Substitutions in a minibinder against a bacterial HTH cro/C1-type domain-containing protein

A tyrosine projects from one helix of the target, a bacterial HTH cro/C1-type domain-containing protein, with a methionine and a leucine one turn further along. Charged side chains and loops border this nonpolar patch. The binder is a 67-residue minibinder that meets the site with two helices. All structures here are predicted, and every outcome is computed from their interfaces rather than measured.

Target sequence: MAIGERIHFFRIMRGMTQKYLGMLVGFPERSADVRLAQYETGSRKPKADLAAALAQALDVAPQALDIPDIDSYIGLMHTLFALEDIYGLTISETDGEVCLKVNKNKNKDAAELLKMLSAWKEQADKLSDEEISKDDYDQWRYNYPKFDNSQHWAKVPSKELSDSLAEVFKDKLKTD

Starting binder sequence: QSEYFKIKLKQLRIKYQKKQQKKYKEYKAKGKSKEALKEFRKEAKKLGKEMIKEYRKIIKEEKKAKQ

Folding the sequences together gives this model.
């Protein structure tokens, strides 16, 4: 479910064969399909240079491919527990449905997360109201934070934002 | 010589990345019909075949240059 499944997901979205994507990232023609398939199945994990080339070829932010390991239900649950401890992402119920909420009063990081989630909710509402297409919504999400203009940090270089997001997940959500 | 062919292969990859992005953008502009998606996938496969042709030409030139 990790990076290999994300590569596959975006490759299918872009209409590419494994051979074509493999050649776009520099594999020789004769091995491009076999090598790309190994990365998609998870039998090989791409190093940083290849992951960046894949993200560029698929036209997504690198972080849309290289997500934390959430490929087990137990690991996913412990990831959610860590998000509660760090950001105040709490379990609750609304109208008989289980839901997740952010306790913005927990700390400054929880308040910042809520601002990002509010920007995401605004995009989801625009999709539901047909103000934007599914493709516009996906472009907003898969290139996050490039199109998030609701925050002052969205006007800084993407490297600074990328470093901030990596630092938040690196220290607290490592699965190696 | 080796650097020359590395540059040609890099230029080929950039060329087709741009072509792919353009076709995807055109597909989005046509909406989400099953027909638009099918046509886009056919066009994407055609780009792959075209890239393979140009790739093979570059490799043939490289092999000839090494003789």
């Amino acid at each position: 479910m990790a990076i290999g499944e994300r590569i596959h997901f975006f490759r299918i979205m872009r209409g590419m064969t494994q051979k074509y994507l493999g050649m776009l990232v520099g594999f020789p023609e004769r091995s491009a399909d076999v090598r790309l398939a190994q990365y998609e199945t998870g039998s090989r994990k791409p190093k940083a240079d290849l992951a960046a080339a894949l993200a560029q070829a698929l036209d997504v932010a690198p972080q849309a491919l290289d997500i934390p390991d959430i490929d087990s239900y137990i690991g996913l649950m412990h990831t959610l527990f860590a998000l509660e401890d760090i950001y105040g992402l709490t379990i609750s119920e609304t109208d008989g449905e289980v839901c997740l909420k952010v306790n913005k009063n927990k700390n400054k990081d929880a308040a910042e997360l809520l601002k990002m989630l509010s920007a995401w909710k605004e995009q989801a509402d625009k999709l539901s109201d047909e103000e934007i297409s599914k493709d516009d919504y996906d472009q907003w999400r898969y290139n996050y934070p490039k199109f998030d203009n609701s925050q002052h940090w969205a006007k800084v270089p993407s490297k600074e934002l990328s470093d901030s997001l990596a630092e938040v997940f690196k220290d607290k959500l490592k699965t190696d | 010589q080796s650097e020359y062919f590395k540059i040609k292969l890099k230029q080929l990859r950039i060329k087709y990345q741009k072509k792919q992005q353009k076709k995807y953008k055109e597909y989005k502009a046509k909406g989400k019909s099953k027909e638009a998606l099918k046509e886009f996938r056919k066009e994407a496969k055609k780009l792959g075949k075209e890239m393979i042709k140009e790739y093979r030409k570059i490799i043939k030139e490289e092999k000839k240059a090494k003789q």

On helix 1 of the starting binder, R13 lies against target L24 and G26, and Q17 against target L24 and A57. Binder Y16 makes a backbone hydrogen bond with the tyrosine, target Y20. Binder Q20 and Y24 both hydrogen-bond to target R14, and binder K28 reaches target D135. On helix 2, F40 rests on target R14, while L47, M51, I52 and Y55 between them cover target Y20, M23 and L24. Binder R56 forms a salt bridge with target E29. Each variant is made from the current lead, the best design up to that point, and is compared with it.

Variant 1. With Q17L in place, the binder is predicted to bind about as well as the starting design. Leucine lies against target L24 and A57, just as glutamine does from this position on helix 1. The amide therefore seems dispensable, although replacing it with this nonpolar side chain brings no evident benefit. The starting design remains the current lead.

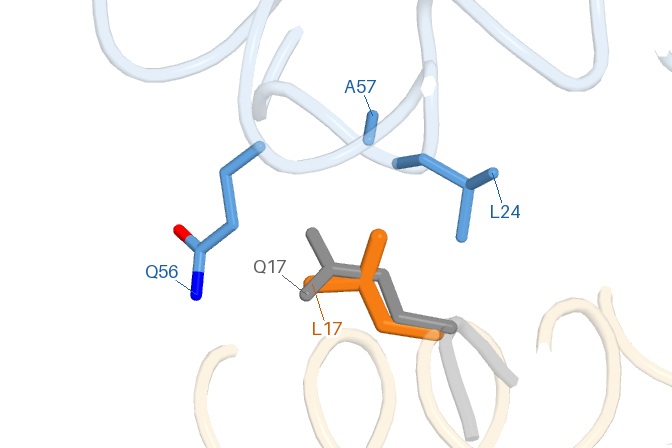
Binder substitution Q17L beside target L24, Q56 and A57, with the old side chain in gray, the new one in orange and target residues in blue. These views use one predicted model apiece and draw its polar contacts as dashes; the description keeps to bonds found in a majority of the models.

Variant 2. With R13S/Y24W in place, predicted binding is far weaker than for the current lead. Before the change, binder R13 lies across target L24 and G26, and binder Y24 both rests on and hydrogen-bonds to target R14. The variant cannot be placed reliably on the target, so its contacts are unknown. Serine lacks the reach of arginine, and tryptophan is bulkier than tyrosine and has no hydroxyl, so either helix 1 substitution could be responsible. Neither is kept.

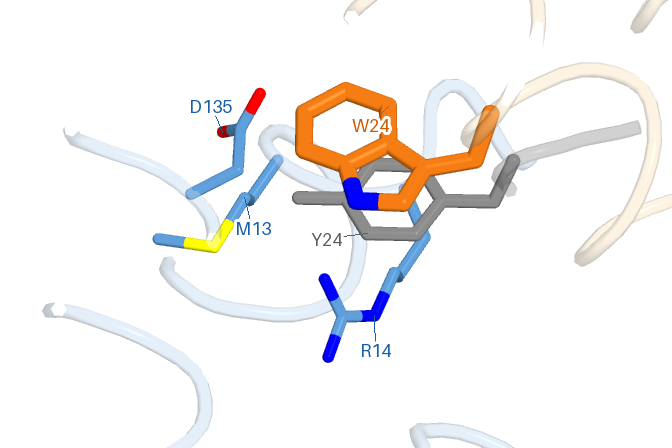
Binder substitution Y24W, shown with target M13, R14 and D135.

Variant 3. The Q17I variant is modelled as a stronger binder than the current lead. Isoleucine contacts the same target residues as glutamine, L24 and A57. Both are nonpolar, but hydrophobicity alone is an unlikely explanation, because leucine gives no gain here. The beta-branched shape of isoleucine may fit this surface more closely, though the contacts do not show such a difference. Q17I is carried forward.

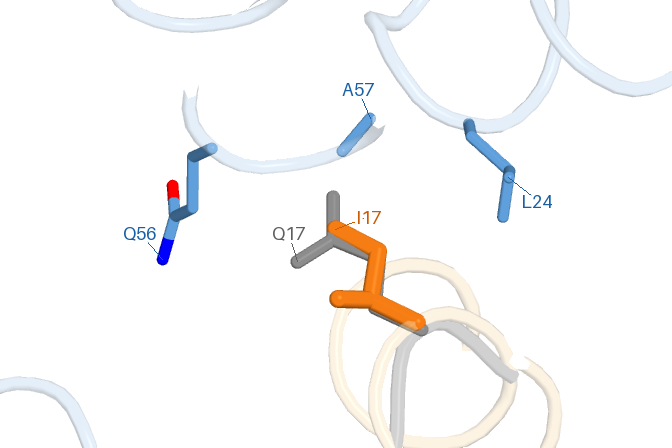
Binder substitution Q17I near target L24, Q56 and A57, with the old binder superimposed on the new pose.

Variant 4. The F40E variant is expected to bind less strongly than the current lead. On helix 2, the phenylalanine ring covers target R14 and G15, whereas glutamate only grazes target M13 and R14 and forms no salt bridge with the arginine. Elsewhere, binder Q20 gains a hydrogen bond to target Y20 and binder R41 meets target G15, but these evidently do not compensate. This spot appears better served by a broad nonpolar face than by an opposite charge, and F40 is retained.

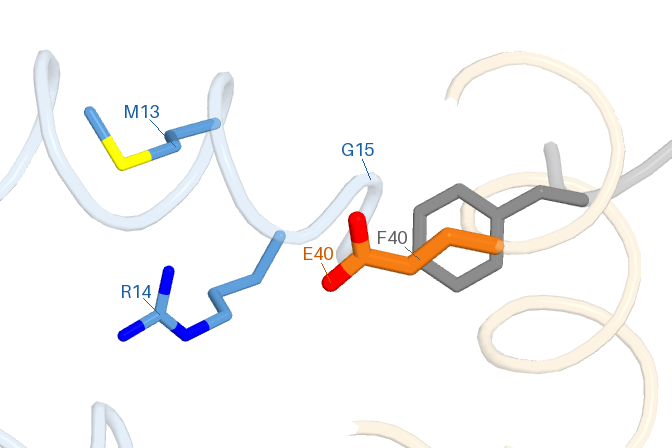
Binder substitution F40E beside target M13, R14 and G15.

Variant 5. After R13Q/L47V, computed binding is greatly reduced relative to the current lead. Glutamine at binder position 13 stays against target L24 and adds a hydrogen bond to its backbone, but loses the contact that arginine makes with target G26. At binder position 47 on helix 2, leucine and valine alike only brush target Y20. The shorter reach of glutamine may matter, as may the lower helix propensity of valine, but the two effects cannot be separated. The pair is discarded.

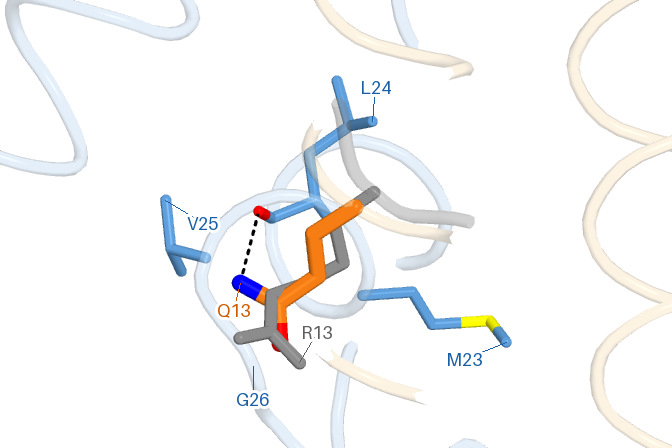
Binder substitution R13Q with target M23, L24, V25 and G26.

Variant 6. Predicted affinity for the Y16I/R56H variant falls far below that of the current lead. In the lead, binder Y16 makes only marginal contact with target Y20 and L24, while binder R56, late in helix 2, pairs with target E29. The variant has no dependable bound model. Histidine is shorter than arginine and mostly neutral, so it would probably not sustain the salt bridge, but loss of the aromatic ring on helix 1 may also contribute. The lead is unchanged.

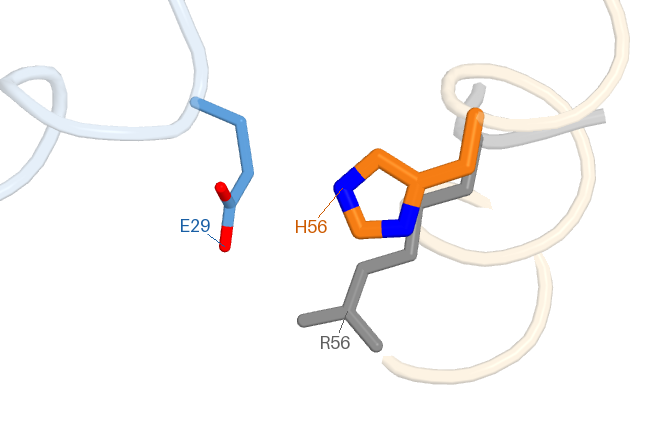
Binder substitution R56H, shown with target E29.

Variant 7. With G48E in place, the binder is predicted to bind better than the current lead. Glycine at this helix 2 position has no side chain and scarcely reaches target Y20. Glutamate extends along target T17 and Y20 and hydrogen-bonds to T17. The gain plausibly comes from filling this space, perhaps helped by replacing a residue that tends to destabilize helices. It comes even though binder R56 now sits near the like charge of target K19. G48E joins Q17I in the lead.

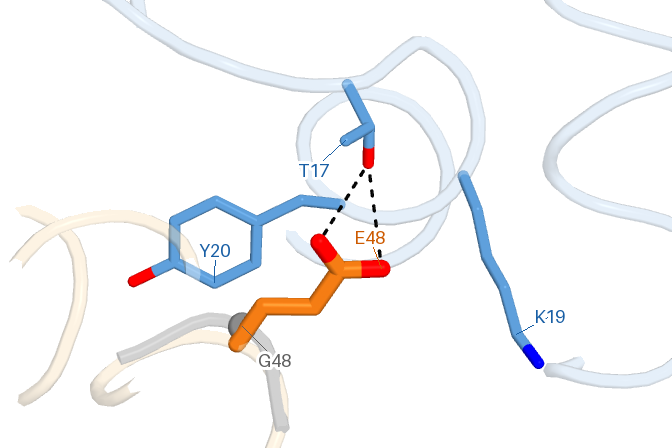
Binder substitution G48E beside target T17, K19 and Y20.

Variant 8. With R13I/M51L in place, modelled binding is weaker than for the current lead. Isoleucine at binder position 13 keeps contact with target L24 but not G26. Leucine at binder position 51, on helix 2, keeps target Y20 and M23 but not L24. Binder F40 also loses target G15, while binder R56 is no longer close to target K19. Each new side chain is shorter and covers less of the patch, which may explain the decline, although neither is isolated here. Both are dropped.

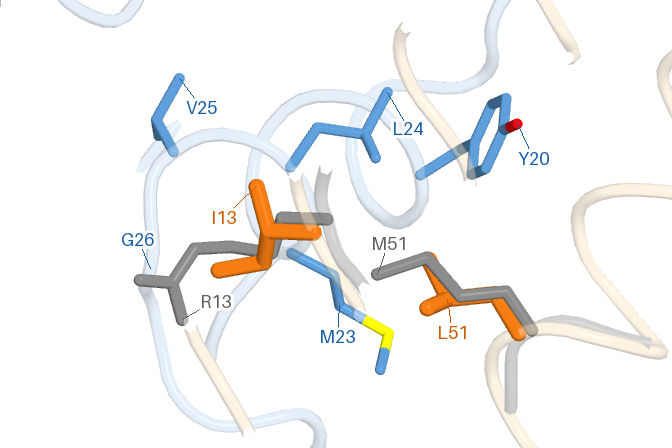
Binder substitutions M51L and R13I with target Y20, M23, L24, V25 and G26.

Variant 9. The Q20I variant is essentially no different from the current lead in predicted binding. Binder Q20, on helix 1, hydrogen-bonds to the backbone of target R14 and rests against target M16. Isoleucine gives up that bond but contacts both target M16 and Y20, and binder Y16 regains its backbone hydrogen bond with target Y20. The new interactions may roughly offset the lost one. The lead keeps Q20.

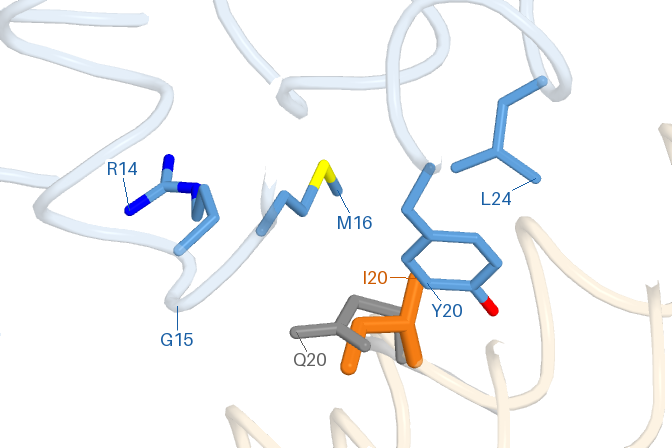
Binder substitution Q20I among target R14, G15, M16, Y20 and L24.

Variant 10. The Y16M variant is expected to bind about as strongly as the current lead. Tyrosine and methionine at this helix 1 position both lie at the fringe of target Y20 and L24. The binder's ring and hydroxyl thus seem to supply little that another large, mostly nonpolar side chain cannot. The substitution is not adopted.

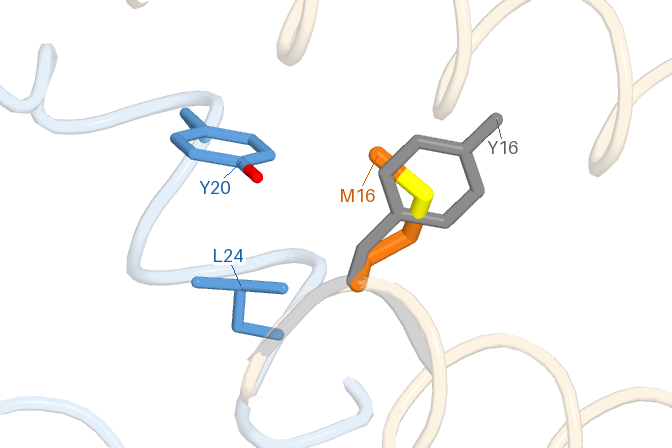
Binder substitution Y16M near target Y20 and L24, with the old binder superimposed on the new pose.

Variant 11. After Y16Q/L47G, predicted binding is sharply reduced relative to the current lead. In the lead, binder Y16 only skims target Y20 and L24, and binder L47 only skims target Y20. These light contacts do not explain so large a loss, and the variant has no trustworthy placement to inspect. Glycine may destabilize helix 2, or the two original residues may help hold the binder's helices together. Both original residues stay.

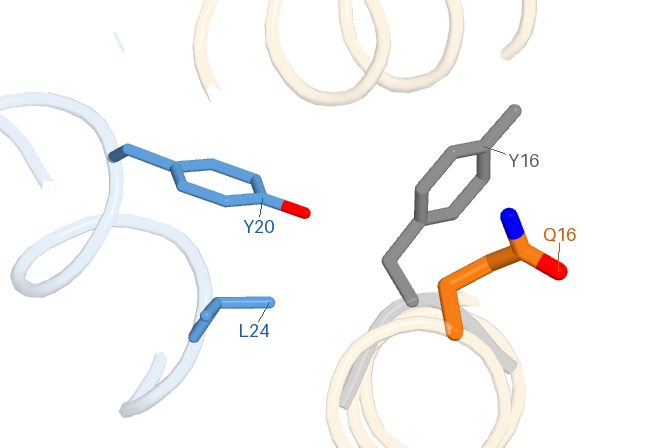
Binder substitution Y16Q near target Y20 and L24, with the variant superimposed on the earlier design's pose.

Variant 12. Predicted affinity for the M51W variant drops steeply from that of the current lead. Binder M51 spans target Y20, M23 and L24, whereas tryptophan contacts only Y20 and M23. Binder Y24 gains a hydrogen bond to target R14, which does not rescue the variant. The lost contact need not be the cause: the large, rigid indole may simply fit poorly where flexible methionine adapts to the patch. M51 is retained.

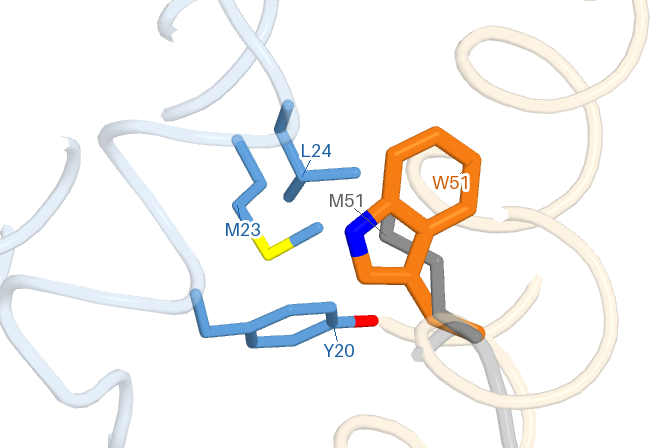
Binder substitution M51W beside target Y20, M23 and L24.

Variant 13. With M51I in place, the binder is predicted to bind about as well as the current lead. Isoleucine keeps target Y20 but loses M23 and L24. Meanwhile, binder Q20 and L47 settle against target Y20, with Q20 adding a hydrogen bond to it, and binder R56 is no longer near target K19. These adjustments may compensate. Since isoleucine also loses target L24, bulk is the likelier reason for the tryptophan result. The lead keeps M51.

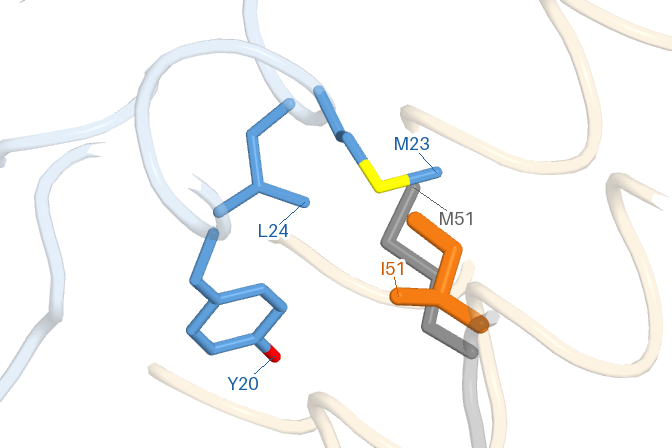
Binder substitution M51I beside target Y20, M23 and L24.

Variant 14. With K28T/A44V in place, computed binding is stronger than for the current lead. Threonine at binder position 28, near the end of helix 1, still touches target D135 but lacks the salt bridge that lysine makes in the lead. On helix 2, binder A44 hardly reaches target G15 and Y20, whereas valine sits against G15, M16 and Y20. Binder F40 loses its contact with target G15. The added nonpolar packing is a plausible source of the gain, but neither substitution is tested alone. Both are carried forward.

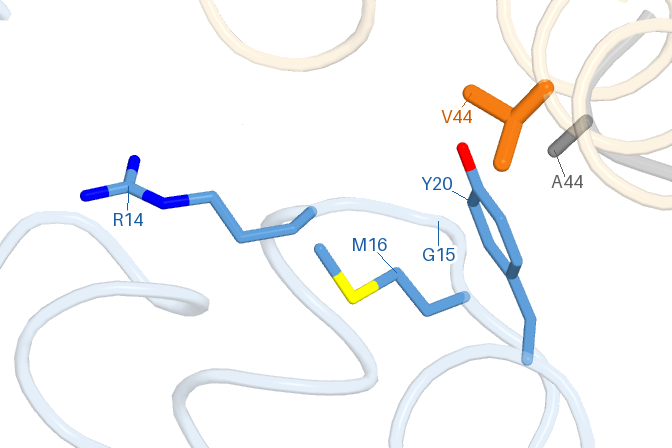
Binder substitution A44V with target R14, G15, M16 and Y20.

Variant 15. The Q20N variant is on a par with the current lead in modelled binding. Asparagine, one methylene shorter than glutamine, keeps contact with target M16 but loses the hydrogen bond to the backbone of target R14. It instead touches and hydrogen-bonds to target Y20. One polar partner appears to stand in for another, and the lead keeps Q20.

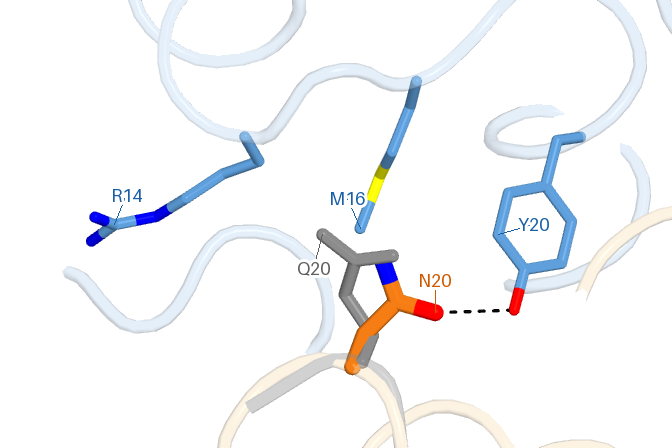
Binder substitution Q20N beside target R14, M16 and Y20.

The best design overall is variant 14, which carries Q17I/K28T/A44V/G48E. It is predicted to bind far more strongly than the starting design, and its interface is modelled with confidence.

Final binder sequence: QSEYFKIKLKQLRIKYIKKQQKKYKEYTAKGKSKEALKEFRKEVKKLEKEMIKEYRKIIKEEKKAKQ

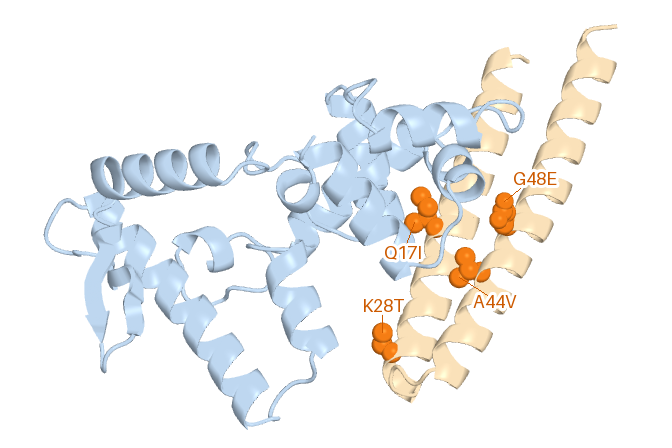
The whole final complex, with the target in pale blue, the binder in pale orange and the side chains changed by Q17I/K28T/A44V/G48E as orange spheres.

For this target, the predictions favor close-fitting nonpolar side chains of moderate size over target Y20, M23 and L24. Binder position 17 does better with isoleucine than with glutamine or leucine against target L24 and A57. Binder position 51 accepts methionine or isoleucine, with I52 and Y55 alongside covering target M23. Near the target loop from G15 to T17, the favored design has side chains long enough to reach the surface: glutamate at binder position 48, which hydrogen-bonds to target T17, and valine at 44, whose benefit is seen only together with threonine at 28.

Around this center, the favored design keeps aromatic binder Y24 and F40 against target R14, the long binder R13 across target L24 and G26, and binder R56 paired with target E29. Of these, only F40 is tested alone. Binder position 20 tolerates glutamine, asparagine or isoleucine, and position 16 tyrosine or methionine. The predictions disfavor tryptophan at binder position 51 and glutamate at 40, as well as every tested pair that shortens binder R13, shrinks L47 or replaces R56.